# Shaping a minibinder for a universal stress protein

The target is a nucleotide-binding universal stress protein of the UspA family, from Actinomycetes.

Target sequence: MPAGPFHRILVGWDASPAAHTALVTALSLADGQGTVIARAVLTPPEHAETRGEQRRDMEAQRDWLEDQFTRSVHTAPTRGAHVRLEWGEHTDVPDDLRTCATDHGCDLVVVGRHGEDSRLRIAGLGPVARAMVQDTDLPVLLVSATATR

Starting binder sequence: DDDDIEVVVKVVGSIVTVTITVGDDDDDDAVETVEYIAFFPYTKENRKLLLRMIASLIRLARNN

The two are predicted to dock like this:
């Protein structure tokens, strides 16, 4: 079973079907001593009625993303690569992902071609995918989850 | 090998775009198609990575 070609891969993680495929794909592309970093970017709610409401909403979202990440990793074929989930809080998701990739020394970024709403096919790319392609010096891999079975 | 795998490579300026499509060729095939689109800065170092990545993605697609 040949080792994958990349040593450190960043995966944009929003628990969408495309993100699940992206994570599995990244695990297949990582070498046996490499690392796959799933980066979930939490956008602060536009506003919340109370600080307690905001905190509970963010905690639930974080718990959901972590649960989905754990399930995805559990079903993926293991290649020996290390895999972990990180959180960012940012209003500009692509900028957070680019900064994270640079800071960790990633040699590949993998994101879904579309996010949670696949009906938004403007120019064939979701907003995050489009921005990642336009402004990065790193290889970018877009993954589409167009098949349901 | 498989007729279900299509690889298209385009080089525009300093960027290589690789599209790998795996699926059947029927009428509403979007439901059964897996698509990978890679954007690489075209350098000697990335050339080797690109070839290895393509091979890995084809293997992954065949096993699923």
């Amino acid at each position: 079973m040949p080792a994958g070609p990349f040593h450190r891969i960043l995966v944009g993680w929003d628990a969408s079907p495309a993100a699940h495929t992206a994570l599995v794909t990244a695990l297949s592309l990582a070498d046996g001593q490499g690392t796959v970093i799933a980066r979930a970017v939490l956008t602060p709610p536009e506003h919340a009625e109370t600080r307690g409401e905001q905190r509970r909403d963010m905690e639930a979202q974080r718990d959901w993303l972590e649960d989905q990440f754990t399930r995805s990793v559990h079903t993926a074929p293991t290649r020996g690569a290390h895999v972990r989930l990180e959180w960012g809080e940012h209003t500009d998701v692509p900028d957070d992902l680019r900064t994270c990739a640079t800071d960790h020394g990633c040699d590949l970024v993998v994101v879904g071609r579309h996010g949670e709403d696949s009906r938004l096919r403007i120019a064939g790319l979701g907003p995050v995918a489009r921005a990642m392609v336009q402004d990065t010096d790193l290889p970018v891999l877009l993954v589409s989850a167009t098949a349901t079975r | 090998d498989d007729d279900d795998i299509e690889v298209v490579v385009k080089v525009v300026g300093s960027i290589v775009t690789v599209t790998i499509t795996v699926g059947d060729d029927d009428d509403d095939d979007a439901v059964e198609t897996v698509e990978y689109i890679a954007f690489f800065p075209y350098t000697k170092e990335n050339r080797k990575l690109l070839l290895r990545m393509i091979a890995s993605l084809i293997r992954l697609a065949r096993n699923n």

All structures and binding effects described here are computed predictions, and none has been measured.

## The binder's third strand and helix

Does binding get better or worse with Ala30Gly and Arg59Tyr in the binder?

Prediction: Most likely neither. On the binder's helix, Tyr59 rests against target Met1, whereas arginine lay against target Pro2. On the third strand, Gly30 gives up only a glancing contact with target Ala147. The starting sequence remains the working design.

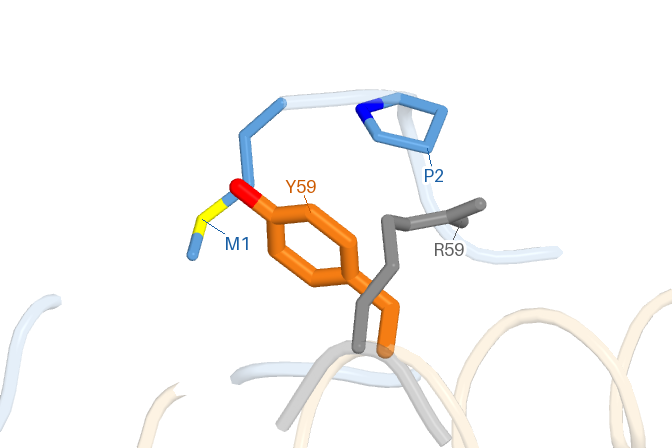
Arg59Tyr beside target Met1 and Pro2, with the old side chain gray, the new one orange and target residues blue. Only one of the repeated predictions is pictured each time, with dashes for its possible hydrogen bonds; the text follows the consensus of the predictions, so the two can differ.

Which word describes the binding consequence of Ala30Gly with Phe40Met?

Prediction: Improvement. Met40 keeps phenylalanine's contact with target Pro139 but leaves target Phe6, and Gly30 again loses touch with target Ala147. Flexible methionine may fit this loop more comfortably, although neither substitution is tested alone. Both enter the working design.

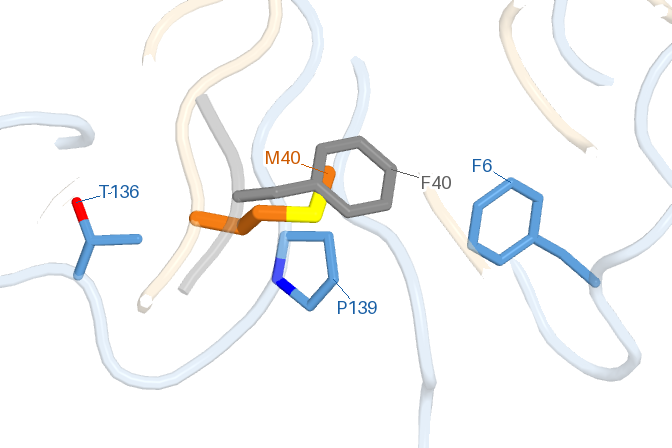
Phe40Met with target Phe6, Thr136 and Pro139.

If we swap in Glu32Gln, Tyr36Trp and Ser56Pro, does the binder hold on any differently?

Prediction: Yes, its hold weakens. Trp36 keeps target Val143 but trades Thr25 for Leu141, and binder Glu35 loses its backbone hydrogen bond to target Ser144. Pro56 meets target Leu29 while binder Leu57 leaves it. Proline may distort the helix, or tryptophan may crowd the strand.

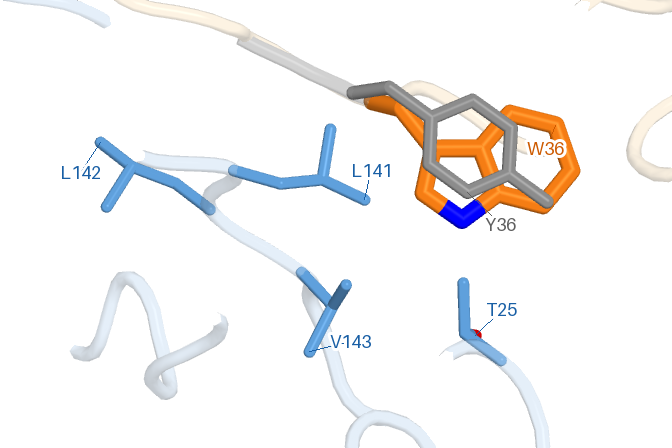
Tyr36Trp among target Thr25, Leu141, Leu142 and Val143.

Is complex formation favoured or disfavoured by Glu35Ile, Tyr36Phe and Leu57Arg?

Prediction: Strongly disfavoured. No reliable bound arrangement emerges, so the new contacts are unknown. Isoleucine cannot reproduce Glu35's salt bridge to target Arg113, and arginine brings charge where Leu57 met target Leu29 and Leu141. Either could be costly.

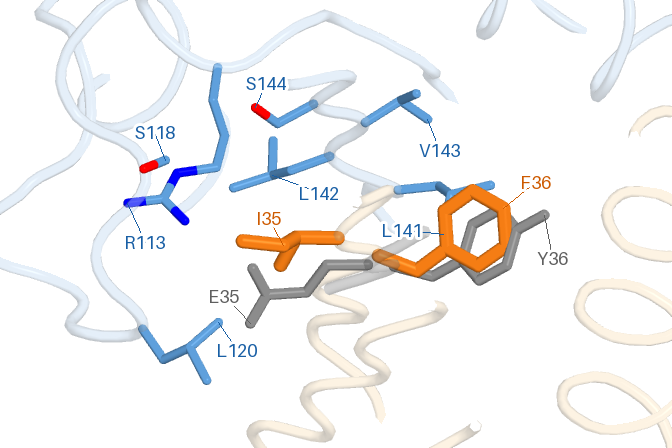
Glu35Ile and Tyr36Phe, with target residues including Arg113, Val143 and Ser144.

In what direction, if any, would Val31Gly, Phe39Tyr and Met40Phe move binding?

Prediction: Downward. Tyr39 retains the contacts with target Val133, Val140 and Leu142, and Phe40 still meets target Pro139, so the contacts offer little explanation. Position 31 has no lasting target partner here, but glycine might loosen the strand.

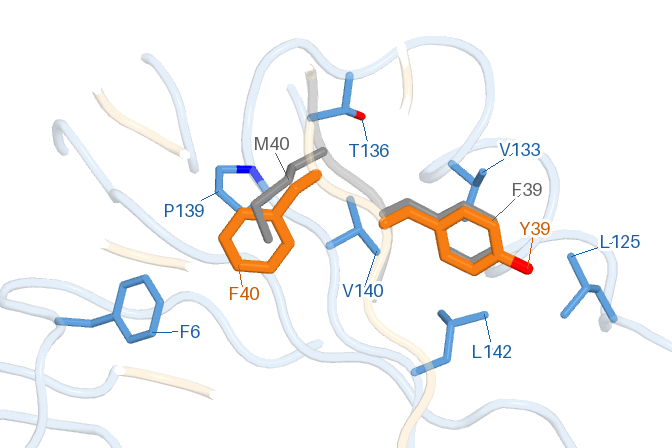
Phe39Tyr and Met40Phe near target Val133, Pro139, Val140 and Leu142.

Will the target be bound less tightly after Ile20Val, Lys48Glu and Arg59Tyr?

Prediction: Yes, less tightly. Tyr59 lies against target Met1 and Pro2, where arginine only grazed Pro2. Binder positions 20 and 48 make no consistent target contact before or after, leaving the decline unexplained.

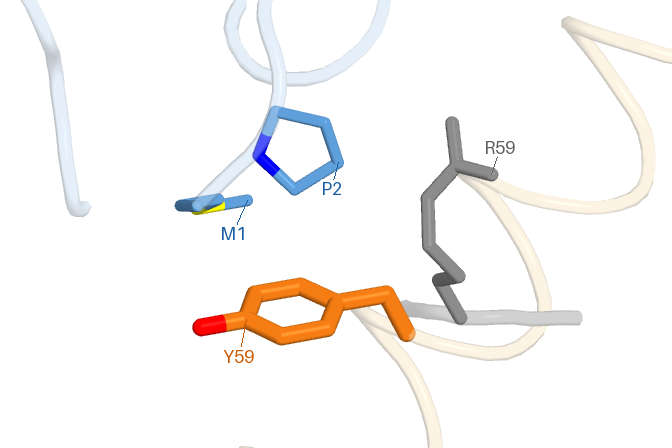
Arg59Tyr next to target Met1 and Pro2.

Does binding get better or worse with Glu35Arg, Tyr36Arg and Met40Ile?

Prediction: Much worse, most likely. Arg35 keeps the backbone bond to target Ser144, but loses the salt bridge to target Arg113 and sits near the target's positive Arg149. Arg36 only skims target Thr25 and Val143, where tyrosine nestled. Repulsion and poorer packing plausibly combine, while Ile40 still meets target Pro139.

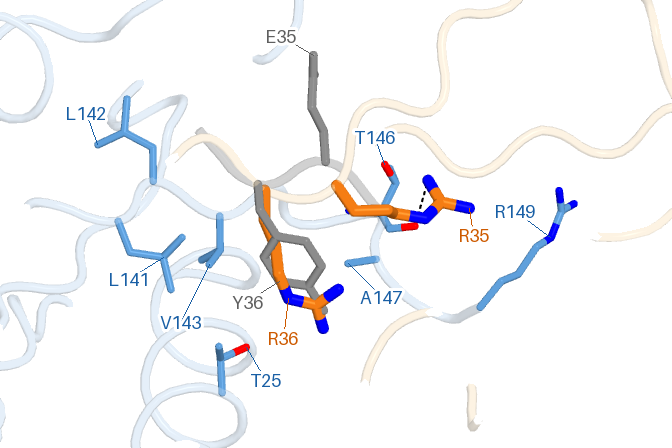
Glu35Arg and Tyr36Arg with target Thr25, Val143 and Arg149.

Which word sums up the effect of Gly23Val and Val34Thr on binding?

Prediction: Improvement. Thr34 brushes target Ser144 just as valine did, and position 23, on the second strand, has no regular target partner. The contacts do not explain the gain, though valine generally suits a strand better than glycine. Both substitutions join the working design.

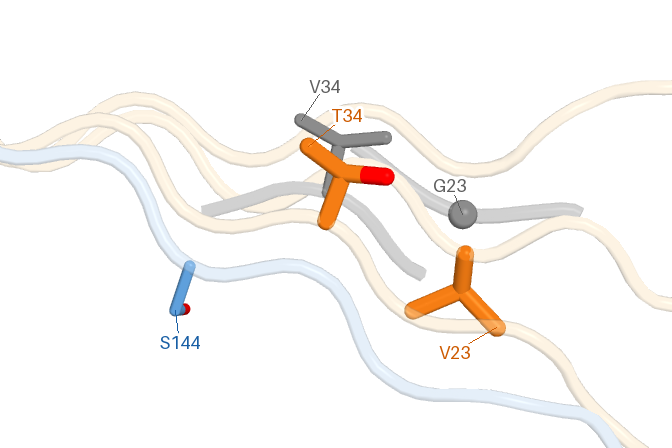
Val34Thr and Gly23Val, shown with target Ser144.

## Contacts with the target's loops

If we swap in Pro41Lys and Leu60Phe, does the binder's hold change?

Prediction: Yes, it weakens. Lys41 replaces proline's packing against target Asp137 with a salt bridge, and Phe60 reaches target Val24 as well as Thr25 and Ser28. These apparent gains do not account for the result. Proline's rigidity may matter more than an added charge pair.

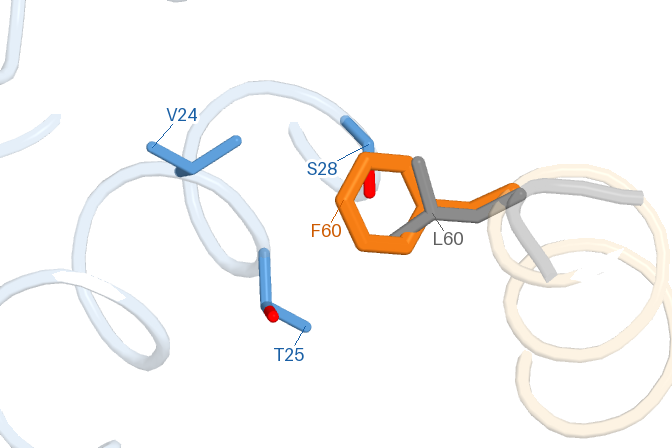
Leu60Phe against target Val24, Thr25 and Ser28.

Do Pro41Asn and Arg59Val favour or disfavour complex formation?

Prediction: They strongly disfavour it. Asn41 hardly reaches target Asp137, and the short Val59 loses arginine's contact with target Pro2. Loosening the grip on both loops may explain the drop.

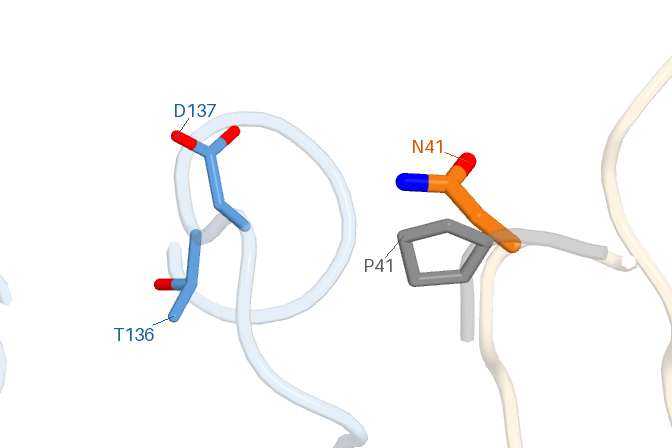
Pro41Asn beside target Thr136 and Asp137.

Which way, if any, would Thr34Ser, Met40Phe and Arg52Met move binding?

Prediction: Sharply downward. Phe40 regains target Phe6, and Met52 preserves the contact with target Pro5. However, binder Thr33 loses its backbone bond to target Thr146, and binder Leu49 leaves target Pro5. Serine favours strands less than threonine does, so the strand pairing may fray.

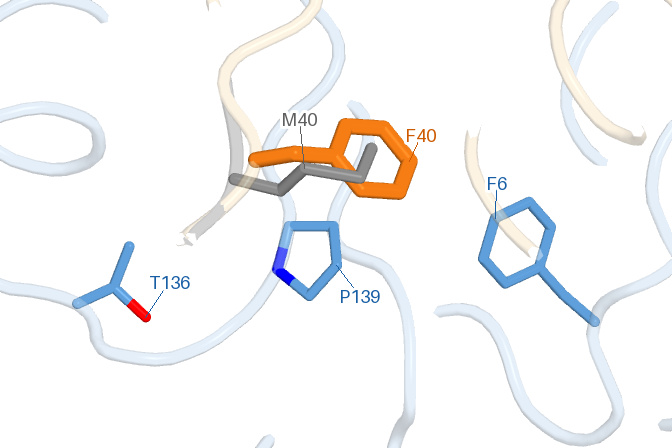
Met40Phe with target Phe6, Thr136 and Pro139.

Will the target be held less tightly after Met40Arg and Arg59Gln?

Prediction: Yes, far less tightly. Arg40 hydrogen-bonds to the backbone of target Val133 instead of covering Pro139, and Gln59 exchanges target Pro2 for a faint touch on Met1. Binder Thr33 loses its bond to target Thr146, and binder Pro41 leaves target Asp137. The new hydrogen bond apparently cannot repay these losses.

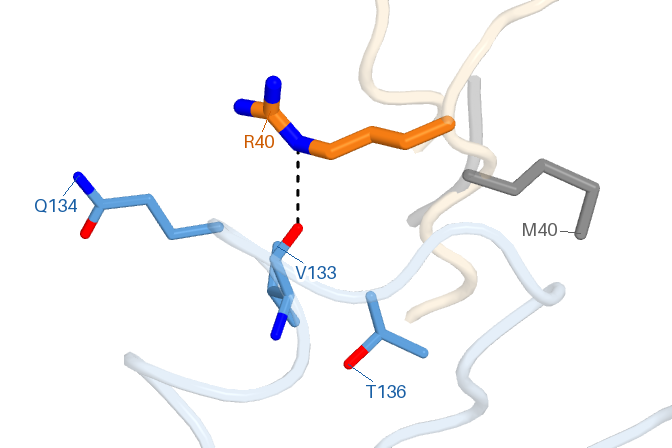
Met40Arg near target Val133, Gln134 and Thr136, with the old binder overlaid on the new pose.

Is binding better or worse with Glu32Tyr and Arg52Tyr?

Prediction: Worse, most likely. Position 32 shifts from target Thr148 to Ala147, while Tyr52 rests on target Pro5 as arginine did. Both rings find partners, and the contacts reveal no clear cause.

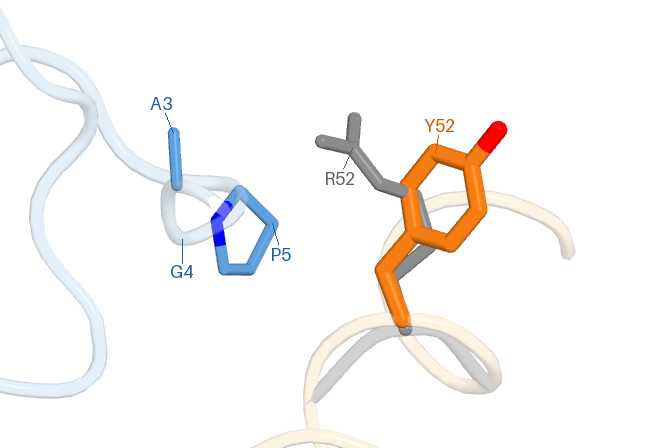
Arg52Tyr alongside target Ala3, Gly4 and Pro5.

## The paired strands and the neighbouring hydrophobic patch

What do Asp29His, Ile37Phe and Met53Ile mean for binding?

Prediction: Decline. Phe37 retains isoleucine's contacts and adds packing against target Leu142, while His29 loses a marginal touch on target Thr148. Ile53 keeps target Phe6 but no longer reaches target Leu29, suggesting that the longer methionine spans this patch better.

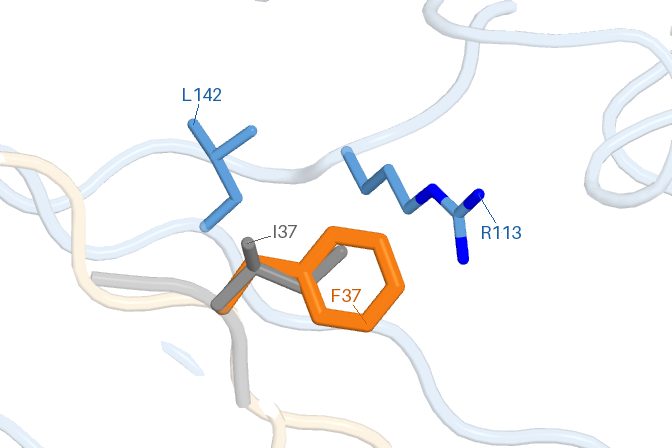
Ile37Phe with target Arg113 and Leu142.

With Thr34Glu and Tyr36Leu swapped in, does the binder hold on differently?

Prediction: Yes, far more weakly. Leu36 retains target Val143 but falls short of Thr25, which tyrosine reached. Glu34 leans on target Thr146, while binder Thr33 loses its backbone bond to that residue. Reduced packing and disturbed pairing may both contribute.

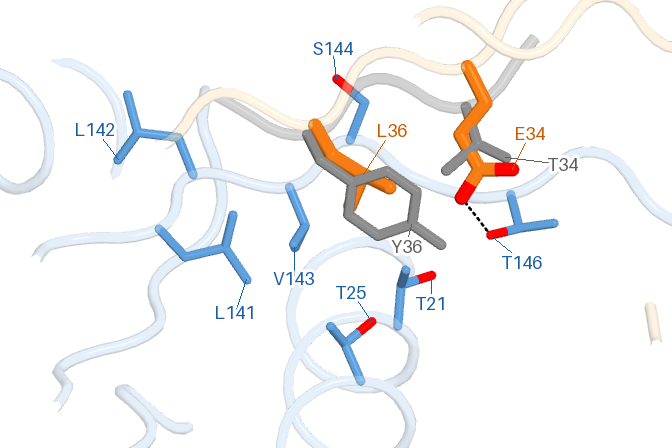
Tyr36Leu and Thr34Glu near target Thr25, Val143, Ser144 and Thr146.

Is complex formation favoured or disfavoured by Asp2Ile, Asp25Lys and Glu32Leu?

Prediction: Favoured. Leu32 settles against target Ala147, a reasonable nonpolar match, whereas glutamate lay against target Thr148. Binder positions 2 and 25 have no persistent target contacts, but removing their negative charges might ease repulsion within this acidic binder. The contributions cannot be separated, and all three enter the working design.

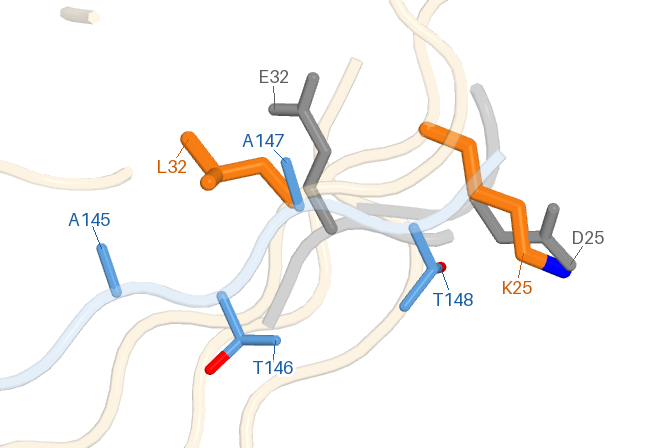
Glu32Leu and Asp25Lys, with target Ala145 through Thr148.

In what direction, if any, would Leu32Phe and Leu49Glu shift binding?

Prediction: Steeply downward. Position 32 moves from target Ala147 to Thr146, and Glu49 keeps target Phe6 but loses Pro5. Backbone bonds to target Ser144, Thr146 and Thr148 disappear, although binder Arg52 gains bonds to target Ala3 and Gly4. A bulky ring on the strand, or charge on the nonpolar patch, may unsettle the pairing.

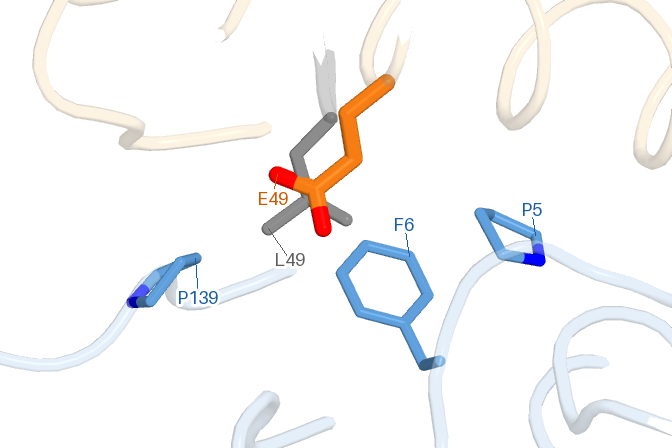
Leu49Glu beside target Pro5, Phe6 and Pro139.

Will binding be less tight after Leu32Glu, Ile37Ala and Leu57Met?

Prediction: Yes, much less tight. Ala37 keeps the backbone bond to target Leu142 but loses isoleucine's packing against target Arg113. Glu32 only grazes target Ala147, and position 57 switches from target Leu29 to Leu141. Backbone pairing seems to need side-chain support.

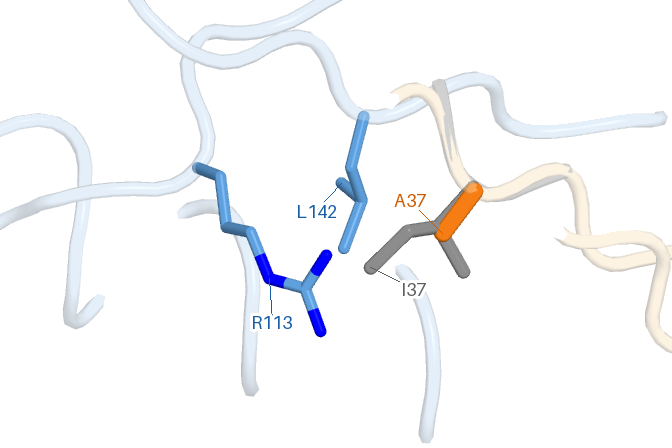
Ile37Ala with target Arg113 and Leu142.

Does binding get better or worse with Phe39Asp and Leu49Glu?

Prediction: Much worse, most likely. Asp39 keeps target Val133 and the backbone bond to Val140 but loses Leu142. Glu49 leaves target Phe6 and scarcely reaches Pro5. Both place charge against nonpolar surfaces, which probably outweighs a new salt bridge between binder Asp29 and target Arg149.

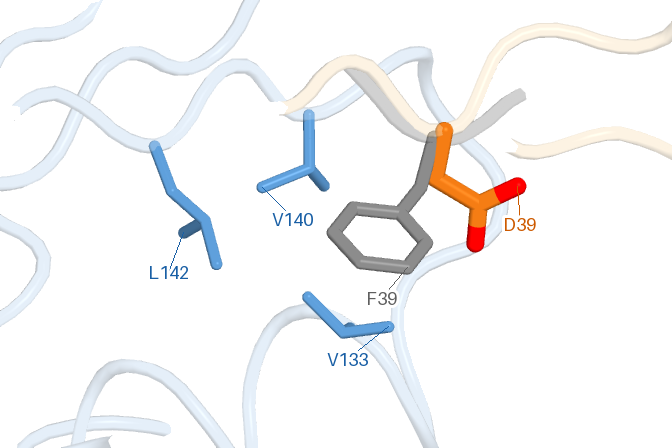
Phe39Asp among target Val133, Val140 and Leu142.

## The whole interface

The best design carries Asp2Ile, Gly23Val, Asp25Lys, Ala30Gly, Glu32Leu, Val34Thr and Phe40Met. It is predicted to bind far better than the starting binder, and its interface is modelled with confidence.

Best sequence: DIDDIEVVVKVVGSIVTVTITVVDKDDDDGVLTTEYIAFMPYTKENRKLLLRMIASLIRLARNN

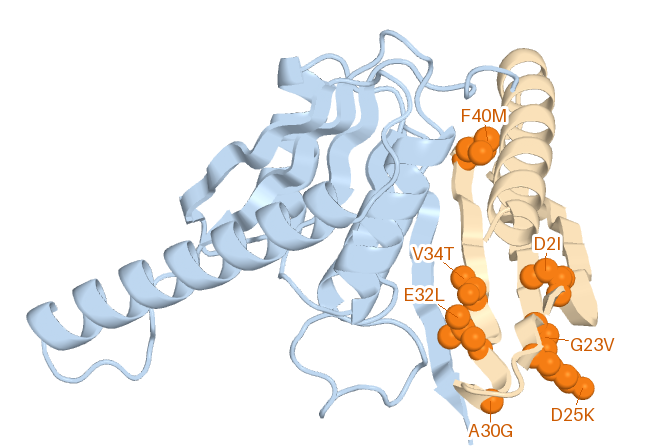
The whole complex, with the target pale blue, the binder pale orange and side chains that differ from the start as orange spheres.

The predictions favour a binder strand that pairs with the target's last strand, with binder positions 31, 33, 35, 37 and 39 bonding to the backbone of target Thr148, Thr146, Ser144, Leu142 and Val140, respectively. They favour an acid at 35 and a branched nonpolar residue at 37 beside target Arg113, tyrosine at 36 across target Thr25 and Val143, and phenylalanine at 39 against target Val133 and Leu142. Leucine at 32, flexible methionine at 40 and rigid proline at 41 complete this edge.

On the helix, the favoured arrangement sets nonpolar Leu49, Met53 and Leu57 over target Pro5, Phe6 and Leu29, with binder Leu60 against target Thr25 and Ser28. The binder's long Arg52 and Arg59 reach target Pro5 and Pro2.

Because the substitutions come in groups, these preferences are inferences. Overall, the predictions argue against charge at binder positions 36, 39, 40, 49 and 57, proline within the helix, and extra side-chain contacts bought at the expense of backbone pairing.